# Fitting a nanobody to the helices of an HPt domain

A surface built from helices offers a binder mostly side chains, because much of its backbone is already hydrogen-bonded to itself. On the HPt domain-containing protein from Maricaulis, those side chains are a mixture of oily and polar. The chemical problem is to shield the oily ones from water without leaving the polar ones short of partners.

The target sequence: MSNWQDHPEVDPTIIQGLIDAVGHDAFSGMRDQFVTDLRSLAEAYKQAHAGADFDQARAHAHALKGAAANIGLVQLSVIAGQLERDGSDPGSDLAAILDRSIVRLEAAS

The starting binder, a 124-residue nanobody: QVQLQESGGGLVQPGGSLRLSCAASGFTISDAHMSWVRQAPGEGREWVSDISANTGNTFYADSVKGRFTIARDNVKNTLYLLMDSLKSDDTAVYYCARSDFFVFSLLGDEYDHWGQGTQVTVSS

Here is the predicted structure of the unmutated complex.
Amino acid sequence: MSNWQDHPEVDPTIIQGLIDAVGHDAFSGMRDQFVTDLRSLAEAYKQAHAGADFDQARAHAHALKGAAANIGLVQLSVIAGQLERDGSDPGSDLAAILDRSIVRLEAAS
Amino acid sequence: QVQLQESGGGLVQPGGSLRLSCAASGFTISDAHMSWVRQAPGEGREWVSDISANTGNTFYADSVKGRFTIARDNVKNTLYLLMDSLKSDDTAVYYCARSDFFVFSLLGDEYDHWGQGTQVTVSS
């Protein structure tokens, strides 16, 4: 199984395709909602895992994986998929990847 | 069983108004991200508007912003699209669609359920 480090941070083709489809200004507004949703899902995973609610933690990881994949945040999707499969401690890696992914998403729009 | 049924389409002159409805059953409409997507004859699908699950934040494609309003009525379990200042370019079949997560993609891969569509025709 590949580590998240073996993947690009983003797929810019997916991001540009979305911008082309919805329009530049619409994408910028929707981007802010995506950032909010991504942060909420990552925090929900962390809280569920800390509380030993591993079924709920995996459900949050599943949602994070899908949301990240949909907008082309490849590393974030990969680490979320790993967390979904094994219910593991997110450590500092999830937070770091999330922060970098948001920077890349904001720079691309 | 999740079902979506659009209504309210019709023929209208340029500058006119219409309200589309999408009656939802089998789920609570506020628990899902809901979208309007349209398809003009011979063209691909075009995302029009979205309302976020729970919070109800709304988003619009640049081509309709300021003219269209998405809304939901959680009591009637119904999604609406209020369309003002209609133009010939708005002629299309309008679909409502549902997803468990916020969806940018316009090609339907991320939507898990679609309505049958309602025709809107803007002509003089």

All structures and outcomes here are computed, and none was measured in an experiment. Residues are numbered sequentially along each chain, not by an antibody scheme. Each variant is made from the running best and compared with it, and substitutions are always in the binder, whose recognition loops are CDR1, CDR2 and CDR3.

## CDR3 and its neighboring loops

The first variant combines S30N in CDR1 with F101Y and F104N in CDR3. The starting binder cannot be placed reliably on the target, so its residues have no contacts to report. The prediction flags this combination as probably looser than the running best. Its placement is also uncertain, and no single change can be blamed.

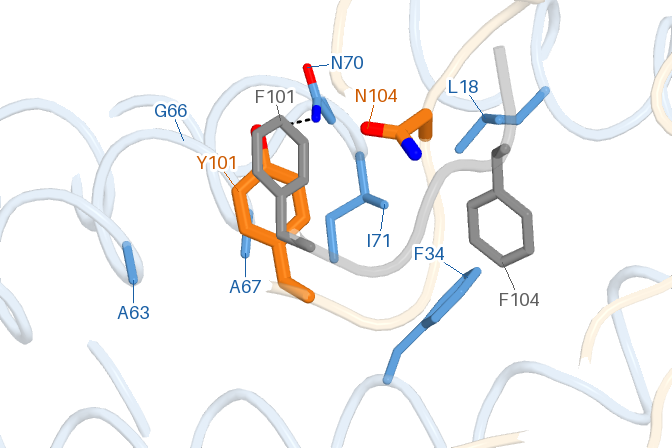
F104N and F101Y near target L18, F34, A67 and N70, with old side chains in gray, new ones in orange and target residues in blue. Each close-up shows one of several predicted models, with close polar atoms joined by dashes; the text goes by what most predictions agree on, which may be fewer bonds.

F101I, F102V and V103T replace consecutive CDR3 residues, again without established partners. The binder carrying them is predicted to underperform the running best. No dependable binding mode emerges. Trading aromatic rings for smaller, branched side chains may remove useful surface, but that is only a guess.

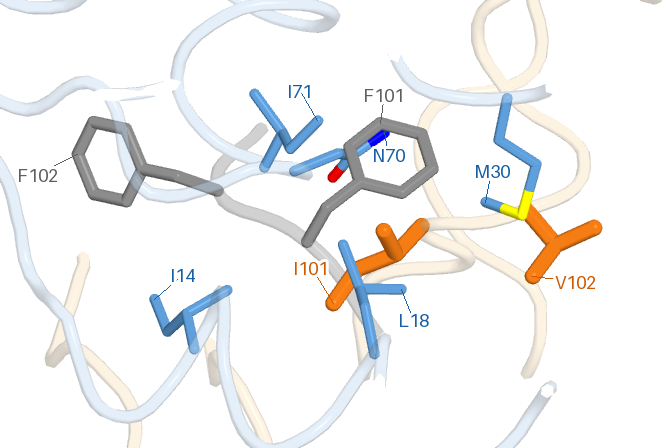
F101I and F102V with target I14, L18, M30 and N70, the old binder overlaid on the new pose.

Next, F59S removes a CDR2 ring, while L106Y and E110H put rings in place of a leucine and an acid in CDR3. Together they are computed to be unfavorable for binding. The position on the target remains unresolved, so contacts cannot explain the decline.

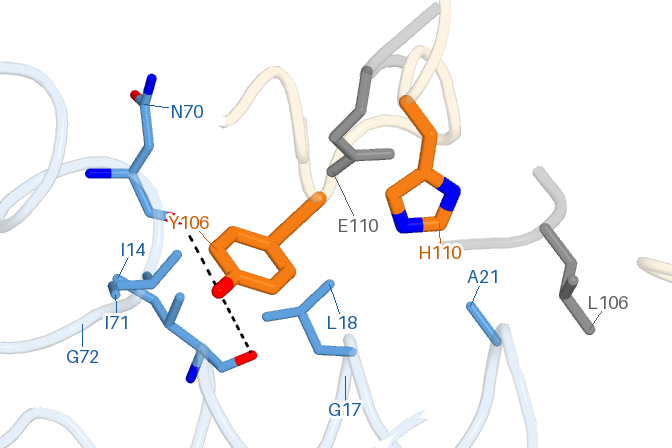
L106Y and E110H with target G17, L18, A21 and N70, the old binder overlaid on the new pose.

F102L alone exchanges a flat ring for a branched hydrocarbon. The verdict on this variant is that it should bind about the same, by prediction. It too lacks a reliable placement, so the tie says little about what position 102 would need in a formed interface.

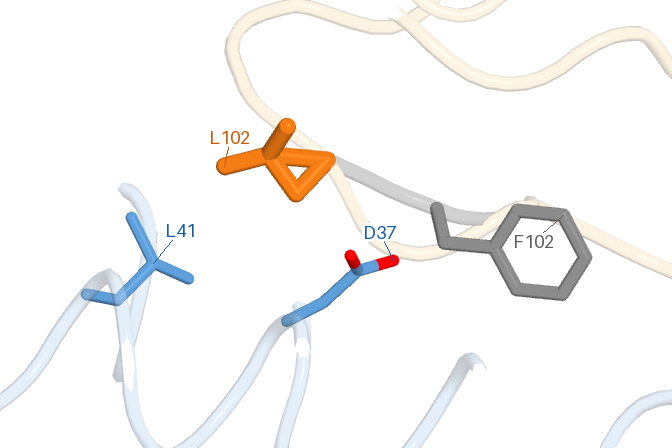
F102L with target D37 and L41, the old binder overlaid on the new pose.

S105L replaces a small, polar CDR3 residue with a larger, oily one. It registers as probably indistinguishable from the running best in modelled binding. Extra hydrophobic bulk here does not settle the binder onto a site.

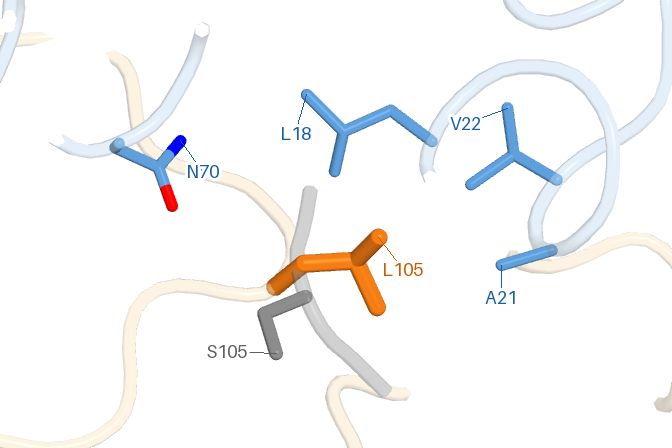
S105L near target L18, A21, V22 and N70.

L106Y now comes without its earlier companions, swapping leucine for a hydroxyl-bearing ring. This binder is expected to match the running best. Its placement stays uncertain, and the starting sequence remains the parent.

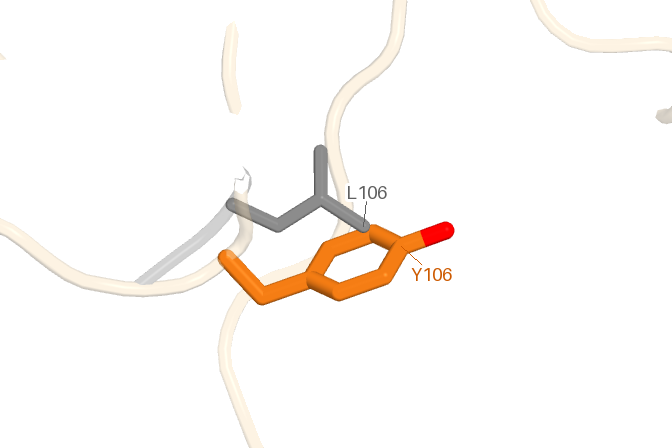
L106Y, with the old binder overlaid on the new pose and no target residue near enough to draw.

F101Y and F104N return, this time with S105P, in a loop that so far has no assignable contacts. The set is predicted to be strongly favorable for binding, and all three substitutions carry forward into the new running best.

The binder now has a defined seat. Its Y101 lies against target D37, G66, A67 and N70, and its P105 rests on target L18 and M30. Binder N104 touches target L18 and N70, hydrogen-bonding to N70 through its own backbone and also bonding to the backbone of N70. Proline restricts backbone rotation, so it may hold CDR3 in a shape that presents these groups. The poorer result when F101Y and F104N came with S30N fits that idea, although S105P is never tested alone.

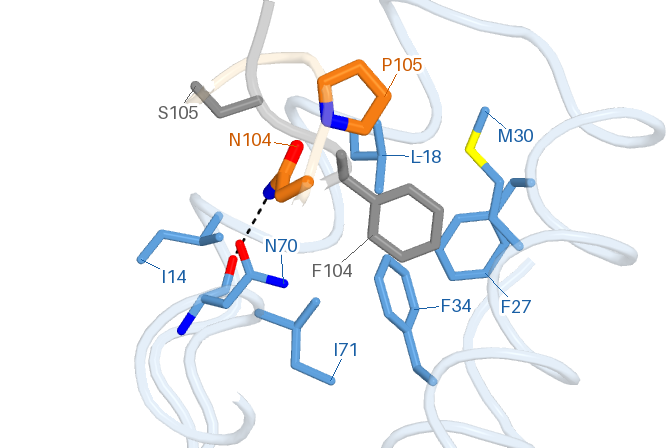
F104N and S105P near target L18, M30, F34 and N70.

## The CDR1 and CDR2 flank

H33K, S52F and V103N alter all three loops. In the running best, binder H33 touches target Q33 and hydrogen-bonds to target D37, binder S52 also meets Q33, and binder V103 only grazes target N70. Here the answer is much weaker predicted binding. The defined placement disappears. Lysine may not reproduce the geometry of the histidine bond, and phenylalanine may crowd Q33, but their effects cannot be separated.

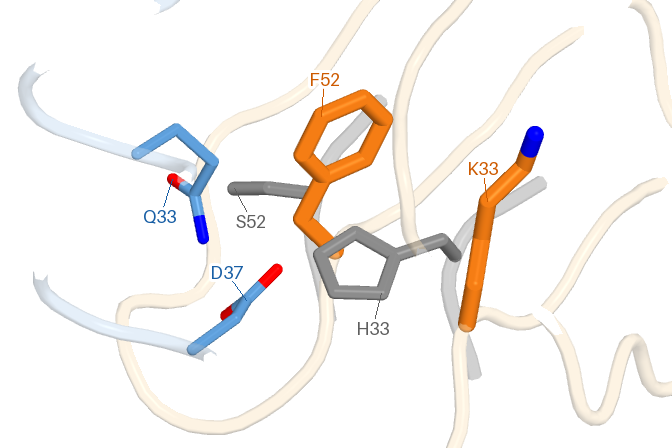
S52F and H33K beside target Q33 and D37.

F59S, V103Q and N104W come next. Binder F59 covers target G29 and M30, V103 sits at the margin, and N104 bonds to target N70. The calculation flags this variant as probably far looser than the running best. No trustworthy complex remains. Serine would leave much of the F59 patch uncovered, and tryptophan is a bulky stand-in for a small amide, so either could contribute.

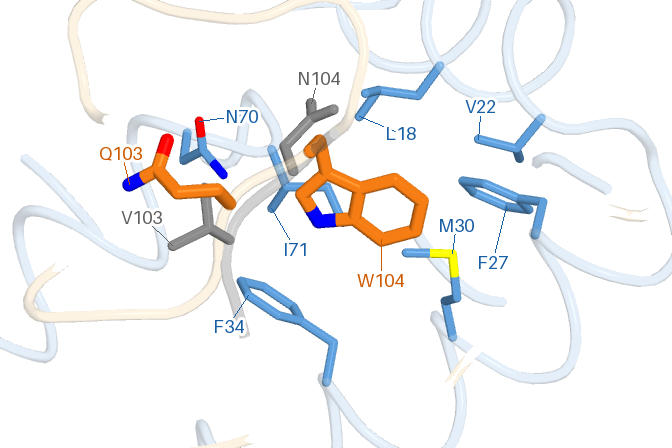
N104W and V103Q near target L18, F27, M30, F34 and N70.

Another variant joins F59S with Y101F and V103L, changing the ring over target G29 and M30, the tyrosine beside target D37 and the marginal valine. The resulting binder falls far short of the running best in the prediction, and it cannot be placed with confidence. Every variant containing F59S has fared poorly, which hints that this ring matters, though other substitutions always accompany it.

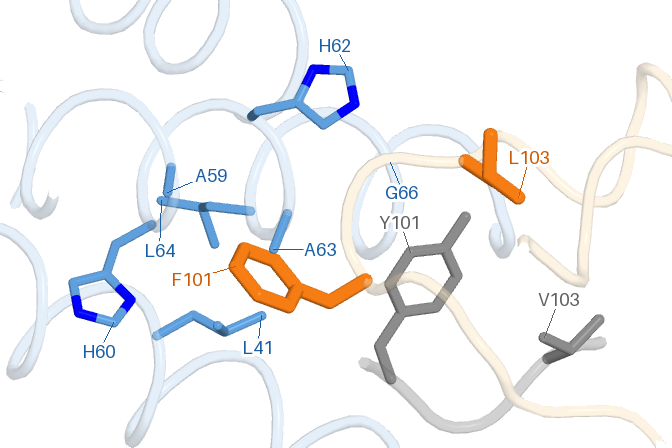
Y101F and V103L with target L41, H62, A63 and G66, the variant overlaid on the earlier design's pose.

## CDR3 around target D37 and N70

F102G removes a binder ring that nestles against target M30, Q33 and F34, at a position whose backbone hydrogen-bonds to target D37 and N70. It is computed to be strongly unfavorable for binding. The binder no longer has a clear position. Glycine keeps the backbone groups, but it offers no side chain to bury, and its flexibility probably makes those bonds harder to hold in line.

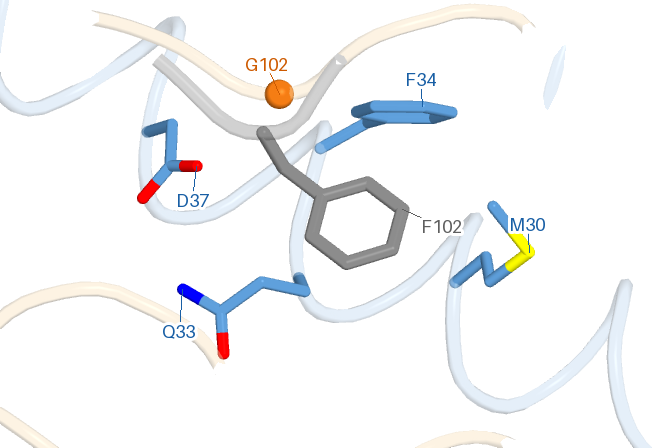
F102G beside target M30, Q33, F34 and D37.

Y101S keeps a hydroxyl but removes the ring that spans target D37, G66, A67 and N70. The upshot is a variant expected to bind much worse. Its contacts cannot be assigned. Glycine and alanine leave a low, flat patch on a helix, well suited to a ring, and serine is probably too short to cover it.

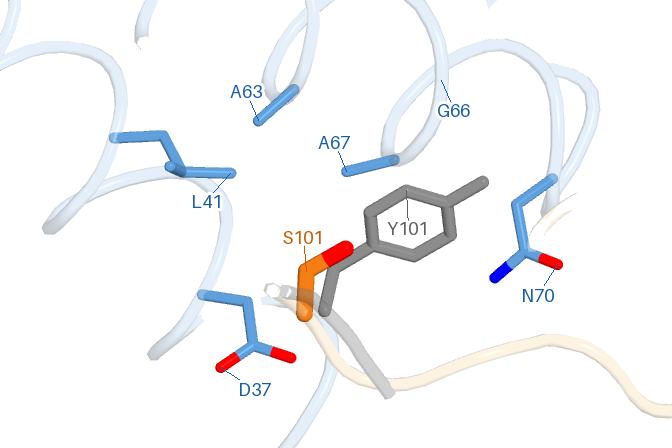
Y101S with target D37, G66, A67 and N70, the variant overlaid on the earlier design's pose.

Y101W, F102L and N104F together change the tyrosine on that patch, the ring against target M30, Q33 and F34, and the amide bonded to target N70. Modelled binding comes out probably far looser than that of the running best.

This time the new contacts can be read. Binder W101 keeps target G66, A67 and N70 but loses D37. Binder L102 keeps target Q33 and F34 but loses M30 and the backbone bonds. Binder F104 reaches target L18, F27, M30, F34 and I71, with no bonds to N70. Elsewhere, binder W47 touches target V22, binder D62 forms a backbone-to-backbone bond with V22, and binder N57 bonds to target Q33. Meanwhile, binder H33 lets go of Q33 and D37, and binder P105 leaves L18. The added oily contact apparently cannot repay the disrupted polar network.

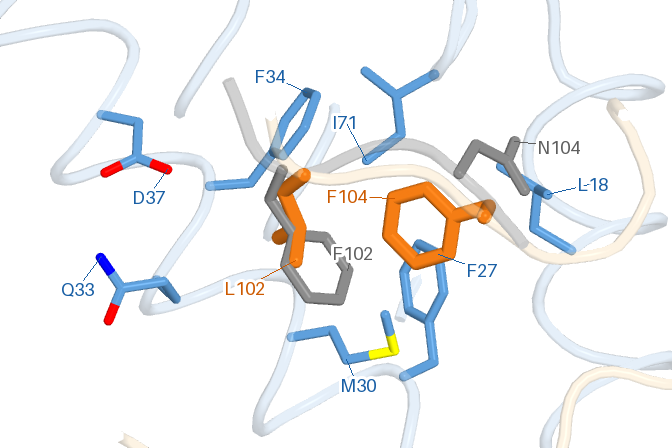
N104F and F102L near target L18, F27, M30, Q33, F34 and D37.

Y101W and N104F are next paired with P105G, which replaces the proline lying on target L18 and M30 while leaving binder F102 intact. This binder is predicted to underperform the running best by a wide margin. Its placement is unresolved. A floppier loop may add to the cost of the larger rings, and keeping F102 is evidently not enough.

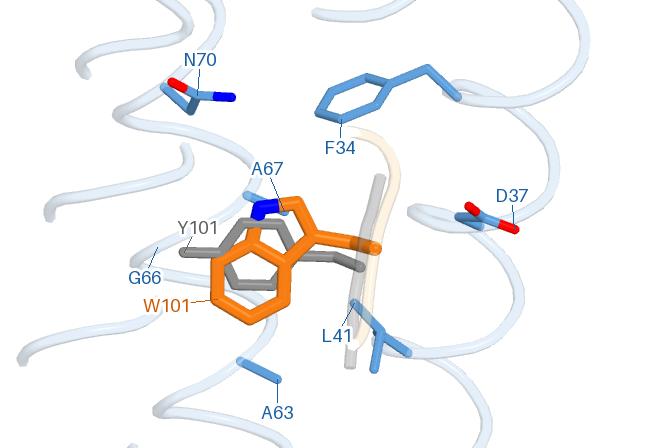
Y101W near target D37, L41, G66, A67 and N70.

F102R, N104V and E110N replace the ring beside target F34, the asparagine bonded to target N70 and a glutamate that just brushes N70. The combination is strongly unfavorable for predicted binding, and no reliable complex forms. Putting charged arginine against target M30 and F34 is one plausible cost, and losing the amide at binder position 104 is another.

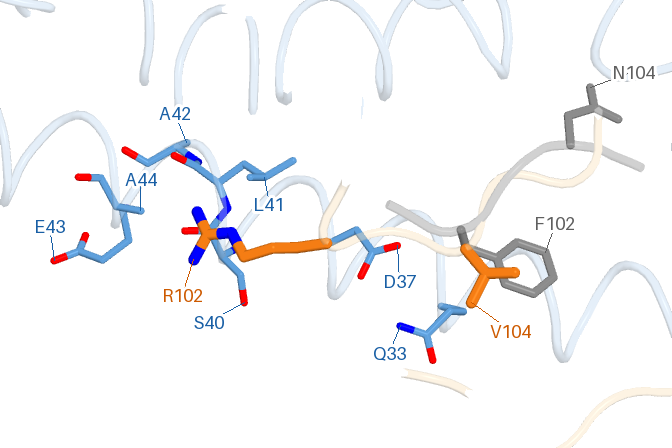
F102R and N104V with target Q33, D37, S40 and L41, the variant overlaid on the earlier design's pose.

N104I isolates the binder residue that touches target L18 and bonds to target N70, exchanging its amide for a hydrocarbon of similar size. What the calculation returns is much weaker binding.

Binder I104 contacts target L18, F27, M30 and F34 and keeps its own backbone bond to N70, but the bond to the backbone of N70 is gone. Binder W47 gains contact with target V22, binder N57 bonds to target Q33, and binder Y101 reaches target A63. However, Y101 loses D37 and N70, and binder H33 no longer leans on Q33. The likely lesson is that asparagine helps align the loop in a way that hydrophobic contact cannot replace. That fits the variants with tryptophan, phenylalanine and valine here as well.

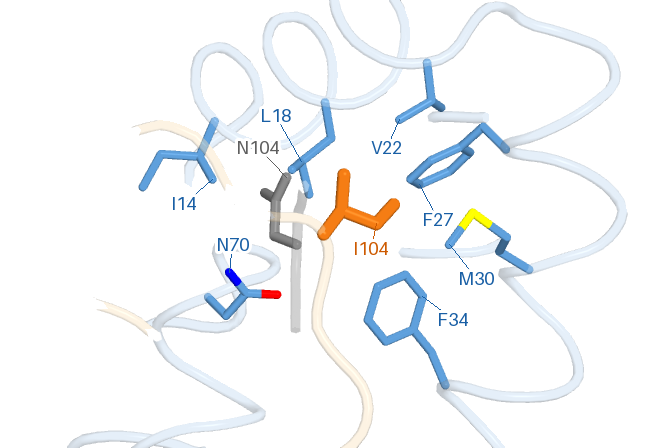
N104I among target L18, F27, M30, F34 and N70.

Y101R puts a positive charge where tyrosine meets the target's acidic D37, along with G66, A67 and N70. It is flagged in the prediction as probably far looser than the running best. With no dependable placement, there is no evidence of a salt bridge. As with serine, the missing aromatic face may be what matters.

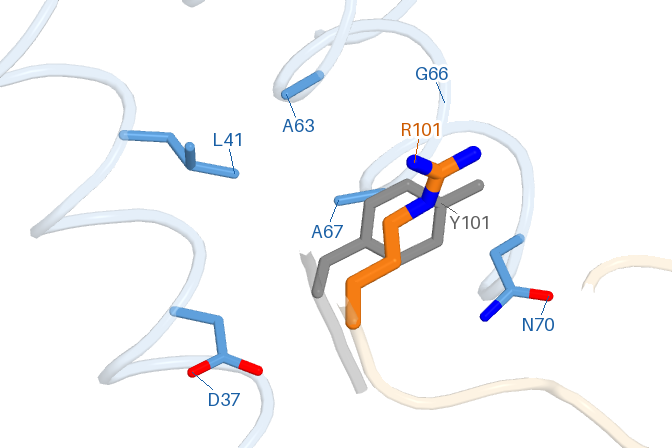
Y101R near target D37, A63, G66, A67 and N70.

## CDR1 and the patch around target L18

S30N, earlier part of a combination, now appears alone. Binder S30 makes no consistent contact with the target. The binder carrying this substitution is predicted to outperform the running best, and it takes over that role. N30 has no lasting target partner either, so the contacts do not explain the gain. An effect on the shape of CDR1 is possible. The case shows why a poor combination should not condemn each of its members.

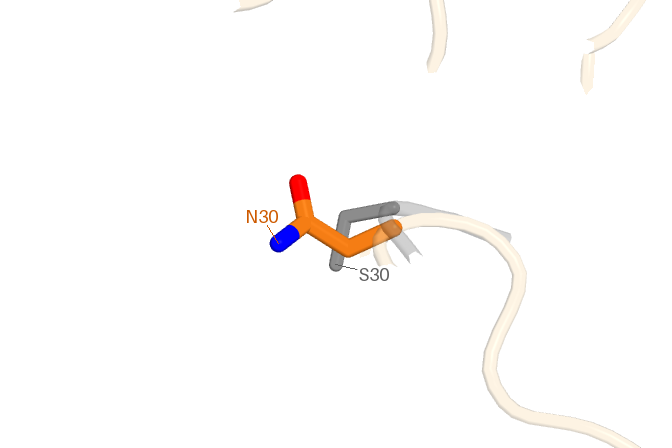
S30N, with no target residue near enough to draw.

L106T, made with N30 in place, shortens the binder leucine that covers target G17, L18 and A21 and adds a hydroxyl. It is computed to be strongly unfavorable for binding, and the placement becomes uncertain. Threonine probably lacks the reach and oily surface that this patch calls for. The larger tyrosine was neutral here, though only in a binder with no defined seat.

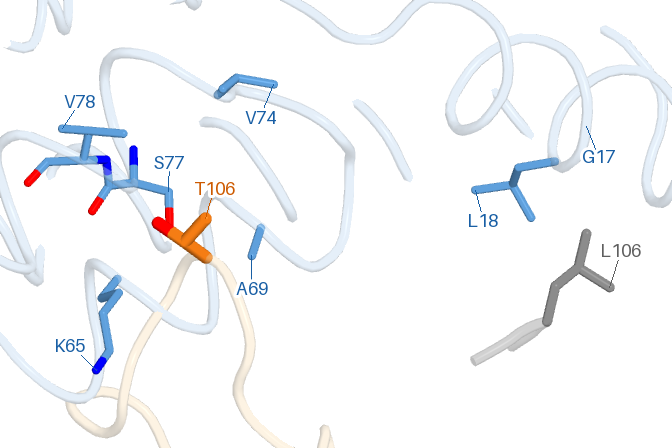
L106T with target G17, L18, K65 and A69, the variant overlaid on the earlier design's pose.

## The interface as a whole

The best design overall carries S30N, F101Y, F104N and S105P. It is predicted to bind far better than the start, with a confidently modelled interface.

Its sequence: QVQLQESGGGLVQPGGSLRLSCAASGFTINDAHMSWVRQAPGEGREWVSDISANTGNTFYADSVKGRFTIARDNVKNTLYLLMDSLKSDDTAVYYCARSDYFVNPLLGDEYDHWGQGTQVTVSS

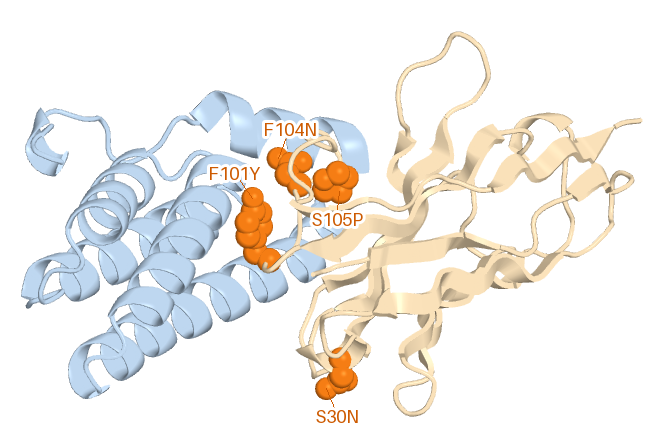
The final complex, with the target in pale blue, the binder in pale orange and the side chains that differ from the start as orange spheres.

The predictions favor a CDR3 that combines close nonpolar contact with hydrogen bonds to target D37 and N70. At binder position 101 they favor tyrosine, lying over target G66 and A67 and reaching D37. At 102 they favor phenylalanine, with its ring against target M30, Q33 and F34 and its backbone bonded to D37 and N70. Position 104 is best served by asparagine bonded to N70, even though oily target residues lie within reach. Proline at 105 and leucine at 106 cover the hydrophobic surface around target L18, with the proline perhaps also stiffening the loop.

Around this core, binder D100 touches target A63 and binder L107 touches target N70. Binder H33 hydrogen-bonds to target D37, binder S52 and N57 bond to target Q33, and binder F59 covers target G29, M30 and Q33. These supporting residues look worth keeping, although none is tested alone. Asparagine is favored at binder position 30 for reasons the contacts leave open.

Once this interface is in place, the predictions argue against serine or arginine at 101, glycine at 102, a hydrophobic residue at 104 and a short polar one at 106. They favor covering the target's oily surface only in ways that preserve the contacts with D37 and N70.